A methionine in a helical stretch of the target, a Cro/Cl family transcriptional regulator from Variovorax, offers its long, flexible side chain to the nanobody we start from.

The target sequence, possibly a single domain of the protein: MKKSRALELLGGSVGAAAKSIGRISSAAISQWPEDLPPRIEDRVLAALARKYLPPEMLGDGVGAPGAGARDGSGAHA

The starting nanobody: QVQLQESGGGLVQAGGSLRLSCAASGSFFNALSQGWYRQAPGKQRELVAAILYNGSKWYANSVKGRFTISRDNAANTVYLQMNSLKPEDTAVYYCNVIAIDDDGRVVEYWGQGTQVTVSS

The predicted pose of the binder on its target:
Amino acid sequence: MKKSRALELLGGSVGAAAKSIGRISSAAISQWPEDLPPRIEDRVLAALARKYLPPEMLGDGVGAPGAGARDGSGAHA
Amino acid sequence: QVQLQESGGGLVQAGGSLRLSCAASGSFFNALSQGWYRQAPGKQRELVAAILYNGSKWYANSVKGRFTISRDNAANTVYLQMNSLKPEDTAVYYCNVIAIDDDGRVVEYWGQGTQVTVSS
């Protein structure tokens, strides 16, 4: 997934995307490569799942902000 | 445009088994979820089972231990194995996919439904 596409889906800015993903800063998102590596793509997909999927489908691994990746990057958790 | 086609429904005696299939006529661009809903006459459509982008599976309490969802991503096909069927499982079963389409939009797709009838 391209970074530009992920940002569009998550609200159109690094700030909106940081809020949707959780436990990550907009500054950290600004440093992402344009071709998202698998770990970053998983966090984007988890945020999209929270936004678009029925809540009952979501388990503990997907339903919380910052879920979908084991990212301890110092995001504001 | 993706189209979904369910198959494998029919009439079965209580305690029997059926396997539903949902074949996609096109490729999904990053499917977020693939799943099954059912609707009995006079009832609201309910989620039965889902498999998410990360392989996580969800089941309604009424079907846990009896139904198993699986998928073949190479075939763009999702399966629902239904064992130990009960008359209460009688419904039209619908395939559902929520995916990112070729234009990068999140879109929901529905099949036309397949009837499952469980006789006592």

That methionine is Met57, with both chains numbered sequentially rather than by an antibody scheme. The binder's Ser33, Leu47, Ala50, Leu52 and Trp58 gather around it, while its Tyr53 lies against the target's Leu45, Ala46 and Ala49. Every structure here is predicted, and the effect of each substitution is inferred from the modelled interface, not measured. Each mutant is built on, and compared with, the working design, the best sequence up to that point.

## Mutant 1

N30F, L52I and Y53I together are disfavored by the calculation. In CDR1, Phe30 reaches the target's Leu45, where asparagine only grazed Met1. In CDR2, Ile52 keeps the leucine's partners, the target's Leu53 and Met57. Ile53 still meets Leu45 and finds Ala69, but gives up Ala46, Ala49 and a hydrogen bond to the Ala46 backbone. Losing the ring is a plausible cost, though the three changes cannot be separated.

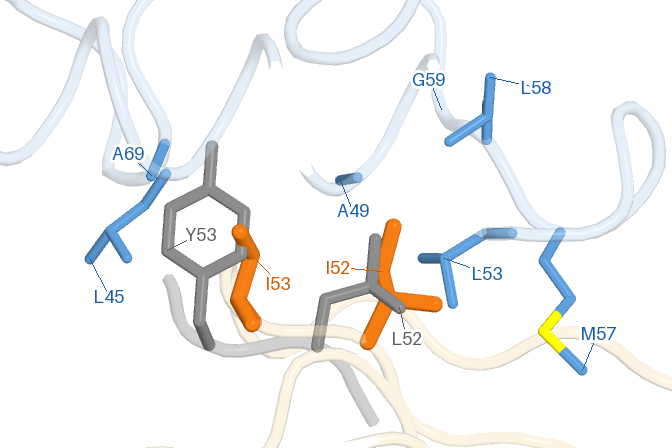
Y53I and L52I near the target's Leu45, Ala49, Leu53 and Met57, with old side chains gray, new ones orange and target residues blue. Here and below, any dashes link polar atoms that lie close in one sampled model; the text counts only contacts that most of the models share.

## Mutant 2

The calculation strongly disfavors Y53V with G104E and V106L. In the working design, Tyr53 covers the target's Leu45, Ala46 and Ala49; in CDR3, Gly104 brushes its Arg5 and Leu9, and Val106 rests against its Tyr52. The mutant cannot be placed reliably, so there are no new contacts to interpret.

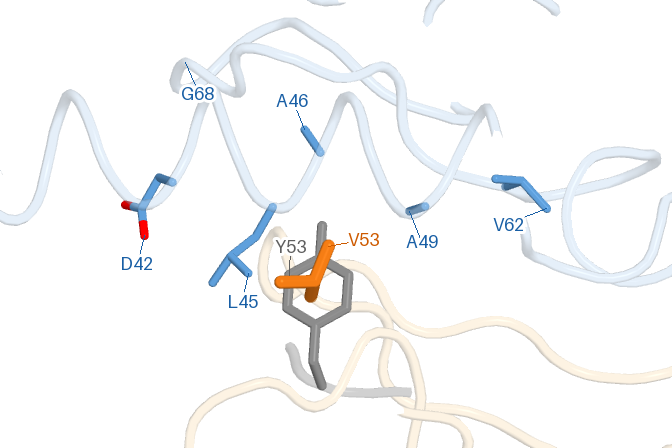
Y53V with the target's Leu45, Ala46 and Ala49.

## Mutant 3

S33A, in CDR1, is disfavored. Serine touches both Leu53 and Met57 of the target, whereas alanine keeps only Leu53. Although these neighbors are hydrophobic, the hydroxyl seems useful, perhaps simply for the extra reach it gives toward the methionine.

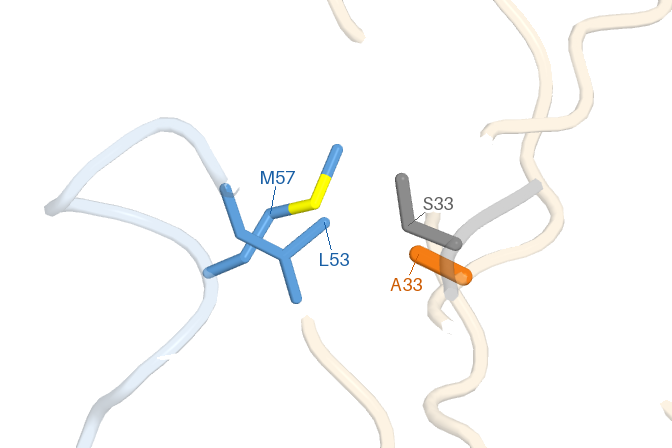
S33A beside the target's Leu53 and Met57.

## Mutant 4

With A50W in CDR2, the mutant is disfavored. Alanine touches only the target's Met57; tryptophan adds Glu56 and a hydrogen bond to the Met57 backbone. But the binder shifts. Its Phe29 gains the target's Met1 and Arg5 and its Ile98 gains Met57, while Ser33 loses Met57, and Leu47 and the Trp58 hydrogen bond both lose Glu56. The indole probably makes room at its neighbors' expense.

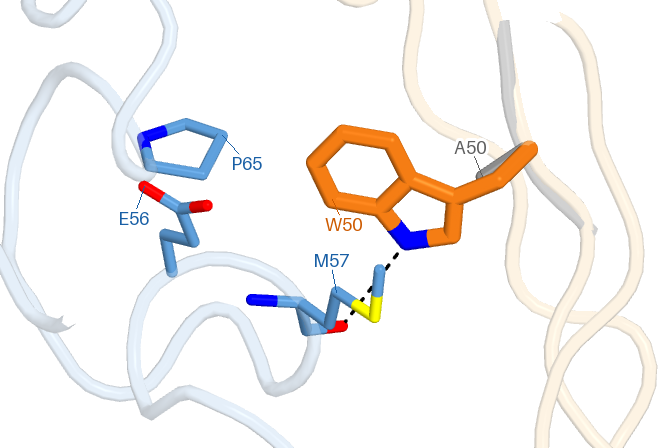
A50W near the target's Glu56 and Met57, with the old binder laid onto the new pose.

## Mutant 5

Y53I, I98L and D103G are heavily disfavored as a set. They remove the ring that lies over the target's Leu45, Ala46 and Ala49, reshape a CDR3 contact with its Leu53, and take away an aspartate that skims its Arg5. No dependable complex emerges, and the blame cannot be assigned to any one substitution.

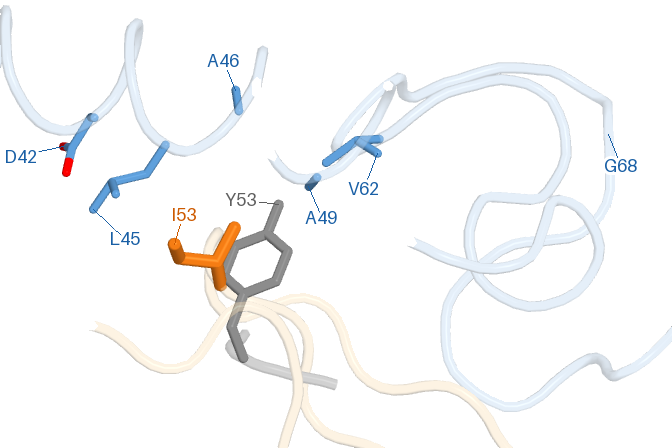
Y53I with the target's Leu45, Ala46 and Ala49.

## Mutant 6

F29Y, S56R and W58T are favored by the calculation, and all three enter the working design. Neither Phe29 nor Ser56 had a steady partner. Now Tyr29 lies against the target's Met1 and hydrogen-bonds to its backbone, while Arg56 forms a salt bridge with Asp60 in a target loop. Thr58 gives up the tryptophan's Glu56 contacts, but stays against Met57 and bonds to that residue's backbone. The binder's framework Tyr37 also reaches Met57. New polar anchors and less bulk by the methionine could both help, and the credit belongs to the set.

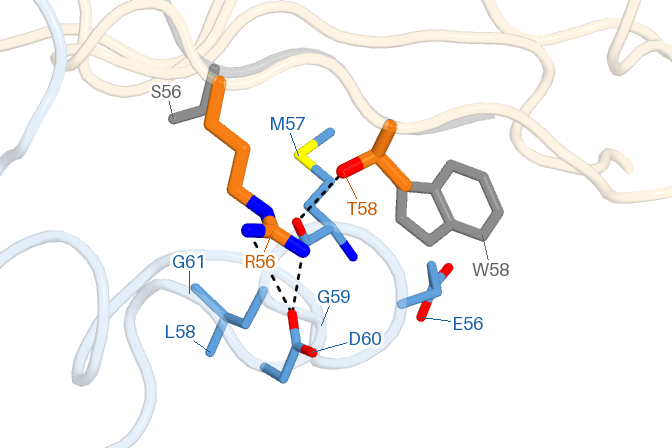
W58T and S56R along the target's Glu56, Met57 and Asp60.

## Mutant 7

S33Y is strongly disfavored. Tyrosine touches the target's Leu53 and Met57 just as serine does, but the binder's Ala50, Leu52 and Thr58 all lose the methionine. The ring apparently crowds them out. Taken with the alanine result, this suggests a narrow size preference at position 33.

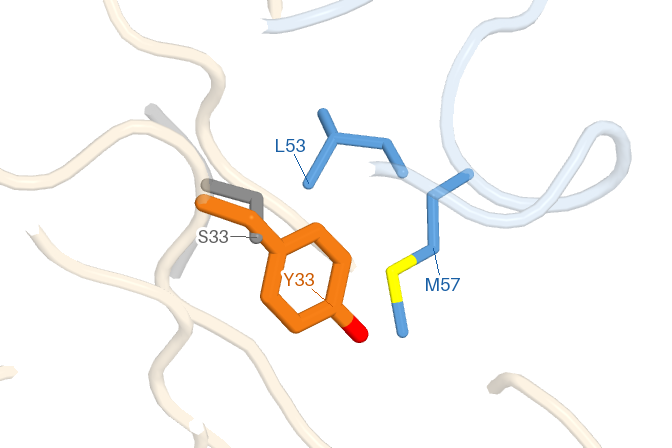
S33Y beside the target's Leu53 and Met57.

## Mutant 8

The calculation is essentially indifferent to Y53F, and tyrosine stays. Phenylalanine covers the same target residues, Leu45, Ala46 and Ala49. The tyrosine's hydrogen bond to Ala46 is already absent in this working design, so the hydroxyl appears dispensable as long as the ring remains.

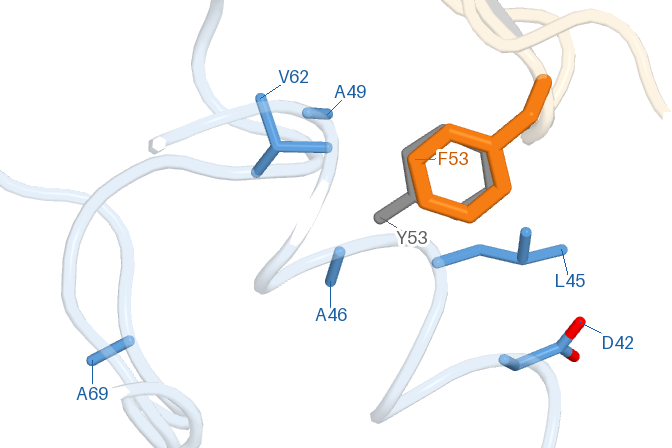
Y53F against the target's Leu45, Ala46 and Ala49.

## Mutant 9

On its own, Y53V is sharply disfavored. Valine keeps the target's Leu45 but misses Ala46 and Ala49. CDR1 loosens too: Tyr29 loses the target's Met1, hydrogen bond included, and Asn30 loses the contact it has by now made with Leu45. Alanines leave a shallow surface on a helix, which a broad ring can presumably cover and a short, branched side chain cannot. This may also have contributed to the earlier results with valine or isoleucine here.

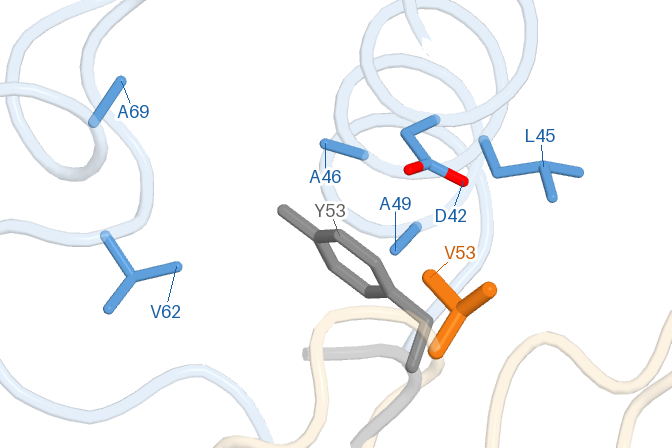
Y53V near the target's Leu45, Ala46 and Ala49.

## Mutant 10

The calculation favors G104S, which is carried forward. Glycine only brushed the target's Arg5 and Leu9; serine hydrogen-bonds to Arg5 and nestles against it, Glu8 and Leu9. The binder's backbone hydrogen bond to Arg5 passes from Asp103 to Asp101, and Tyr29 gains contact with the arginine too. A small polar side chain seems well suited to this partly charged helix face.

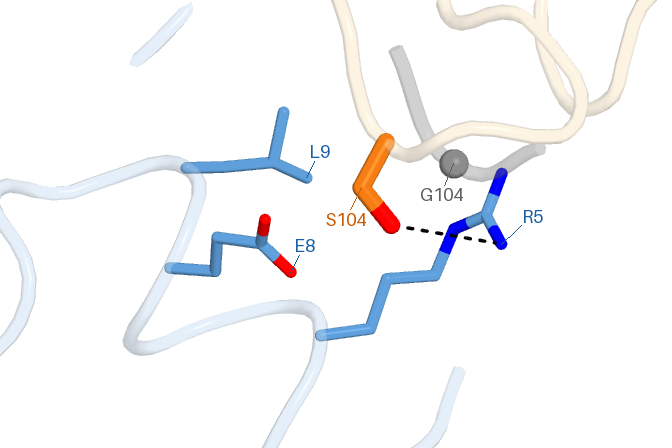
S104, introduced by G104S, with the target's Arg5, Glu8 and Leu9.

## Mutant 11

Combining Y53K, R56Q and V106W is strongly disfavored. A charged chain replaces the ring over the target's Leu45, Ala46 and Ala49, a neutral amide replaces the partner of its Asp60, and a bulky indole replaces the valine against its Tyr52. Any of these could be costly, but the prediction settles on no trustworthy arrangement that would tell us which.

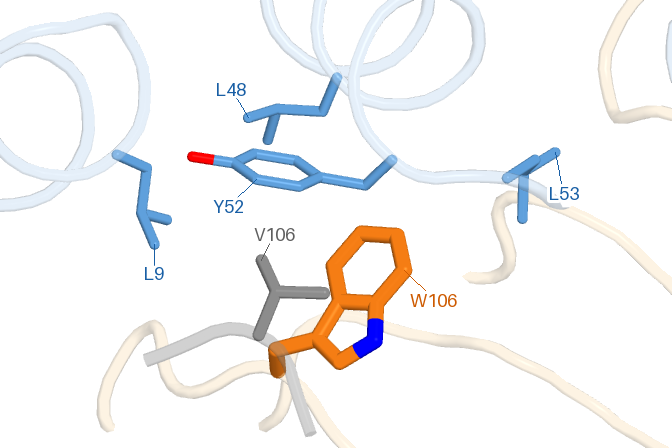
V106W with the target's Leu48, Tyr52 and Leu53.

## Mutant 12

Y29N, N54Y and R56Q are also disfavored by a wide margin. Asn29 loses the tyrosine's hold on the target's Met1 and scarcely reaches Arg5. Gln56 loses the Asp60 salt bridge and only grazes the target's Leu58. Position 54, in CDR2, has no steady partner before or after. The binder's Tyr53 regains its hydrogen bond to the Ala46 backbone, but this probably cannot offset two weakened anchors.

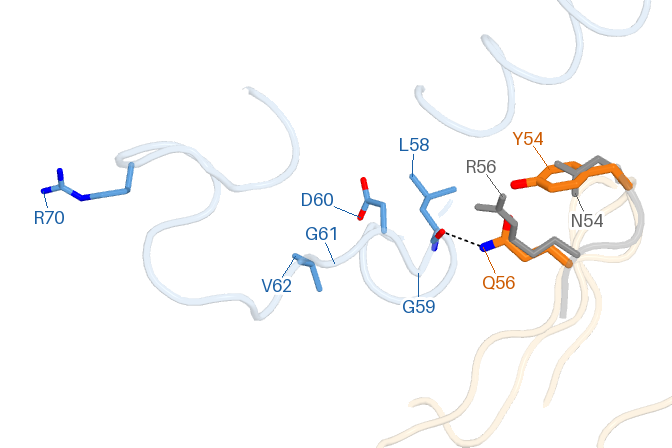
R56Q and N54Y near the target's Leu58, Gly59 and Asp60.

## Mutant 13

For A50Y, the calculation is strongly unfavorable. Tyrosine retains alanine's contact with the target's Met57 and adds a hydrogen bond to its backbone. Meanwhile the binder's Ser33 and Tyr37 lose the methionine, and Tyr29 loses its bond to the target's Met1. As with tryptophan, a large residue here seems to gain a hydrogen bond by disturbing the fit around it.

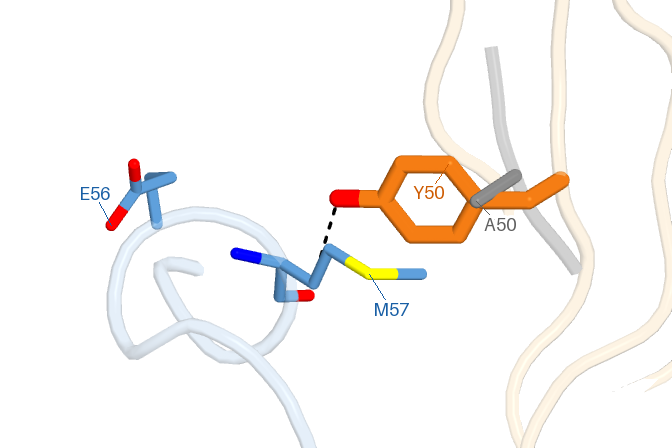
A50Y beside the target's Glu56 and Met57.

## Mutant 14

L32R, in CDR1, is heavily disfavored. Leucine sits against the target's Leu48 and Leu53, and with arginine no credible binding mode is predicted. Without new contacts to read, the likely explanation is that a long, charged side chain is hard to accommodate against two leucines.

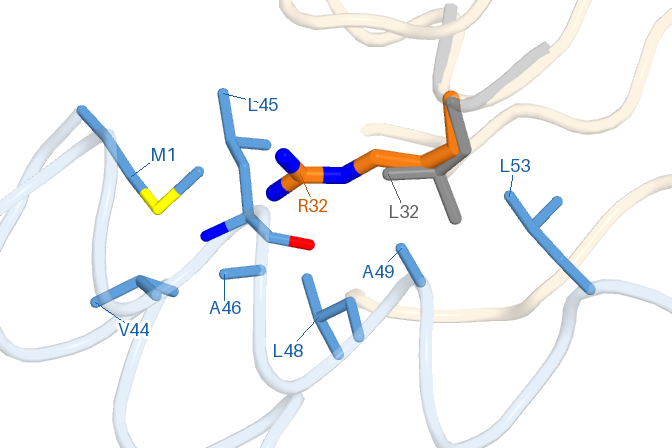
L32R near the target's Leu48 and Leu53, with the mutant laid onto the earlier design's pose.

## Mutant 15

N30L is favored and joins the working design. Both side chains touch the target's Leu45, but leucine offers it a hydrocarbon surface in place of a polar amide. The binder shifts: Arg56 gains the target's Gly59, while Leu32 loses Leu53, Tyr53 loses Ala46, and Ser104 no longer packs against Arg5. Those exchanges alone do not explain the gain, so a better chemical match is my inference.

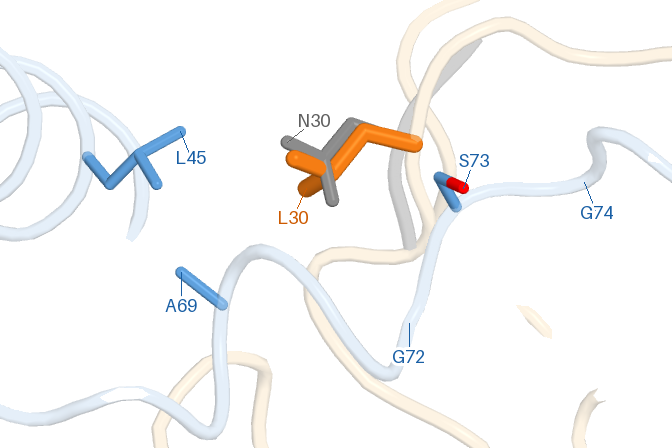
N30L by the target's Leu45, with the old binder laid onto the new pose.

## Mutant 16

Q34W is neither favored nor disfavored to any real degree, and glutamine stays. This CDR1 position makes no steady contact with the target in either form. The pose moves, with the binder's Tyr53 losing Ala49 and its Arg56 losing Gly59, yet at no evident cost.

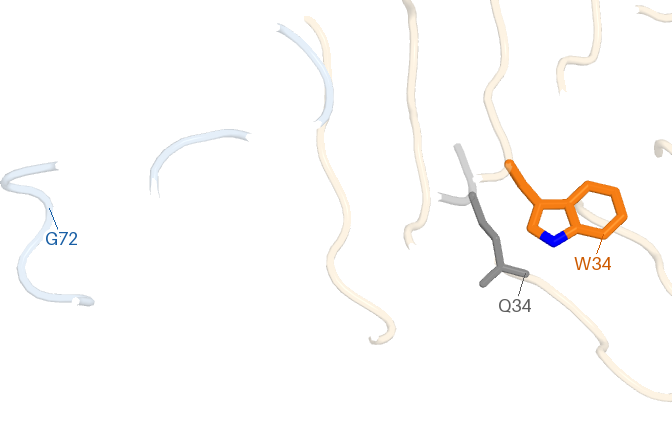
Q34W with the target's Gly72.

## Mutant 17

The calculation disfavors Y29L. Tyrosine spans the target's Met1 and Arg5, whereas leucine keeps only Arg5. As the pose shifts, the binder's Arg56 loses Gly59, and its backbone hydrogen bond to Arg5 moves from Asp101 to Asp102. Leucine, like asparagine before it, probably lacks the reach to hold both target residues.

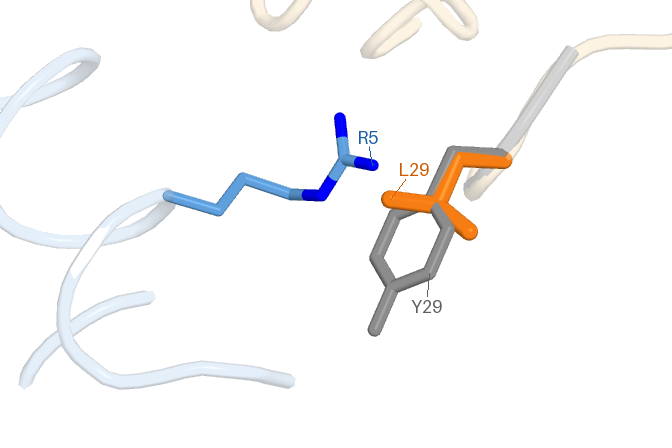
Y29L near the target's Arg5, with the old binder laid onto the new pose.

## What the target wants

The best design overall is mutant 15, carrying F29Y, N30L, S56R, W58T and G104S. The calculation favors it greatly over the start and predicts its interface with confidence, though real binding is untested.

The final sequence: QVQLQESGGGLVQAGGSLRLSCAASGSFYLALSQGWYRQAPGKQRELVAAILYNGRKTYANSVKGRFTISRDNAANTVYLQMNSLKPEDTAVYYCNVIAIDDDSRVVEYWGQGTQVTVSS

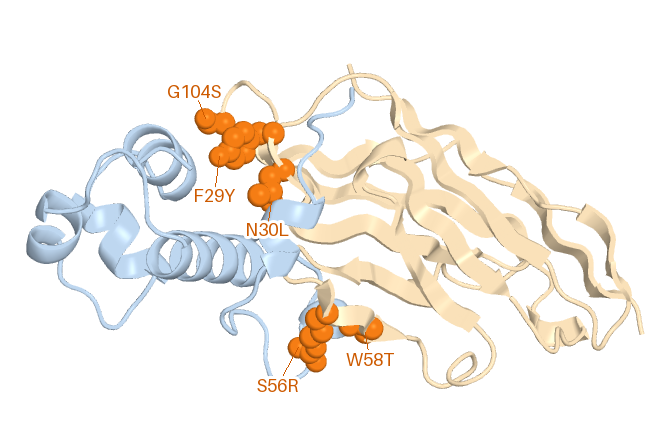
The final complex, with the target pale blue, the binder pale orange and side chains that differ from the start as orange spheres.

The predictions favor a close-fitting collar around the target's Met57, formed by the binder's Ser33, Tyr37, Leu47, Ala50, Leu52 and Thr58, with serine at 33 and a small residue at 50. Along the target's hydrophobic helix they favor an aromatic ring at 53, tyrosine or phenylalanine, over Leu45 and Ala49, and leucines at 30 and 32 against Leu45 and Leu48. The binder's Ile98 and Val106 meet the target's Leu53 and Tyr52, though neither was varied alone.

Near the target's N terminus, the predictions prefer tyrosine at 29 across Met1 and Arg5, and serine at 104 bonding to Arg5. Arg56 and Thr58 arrived as part of a favored set, and in the final model they hydrogen-bond to the target's backbone at Leu58 and Met57 respectively, with the Asp60 salt bridge no longer seen.

The changes to avoid, on these predictions, are large rings at 33 or 50, trimming Ser33 to alanine, a short branched residue at 53, arginine at 32, and a smaller side chain at 29.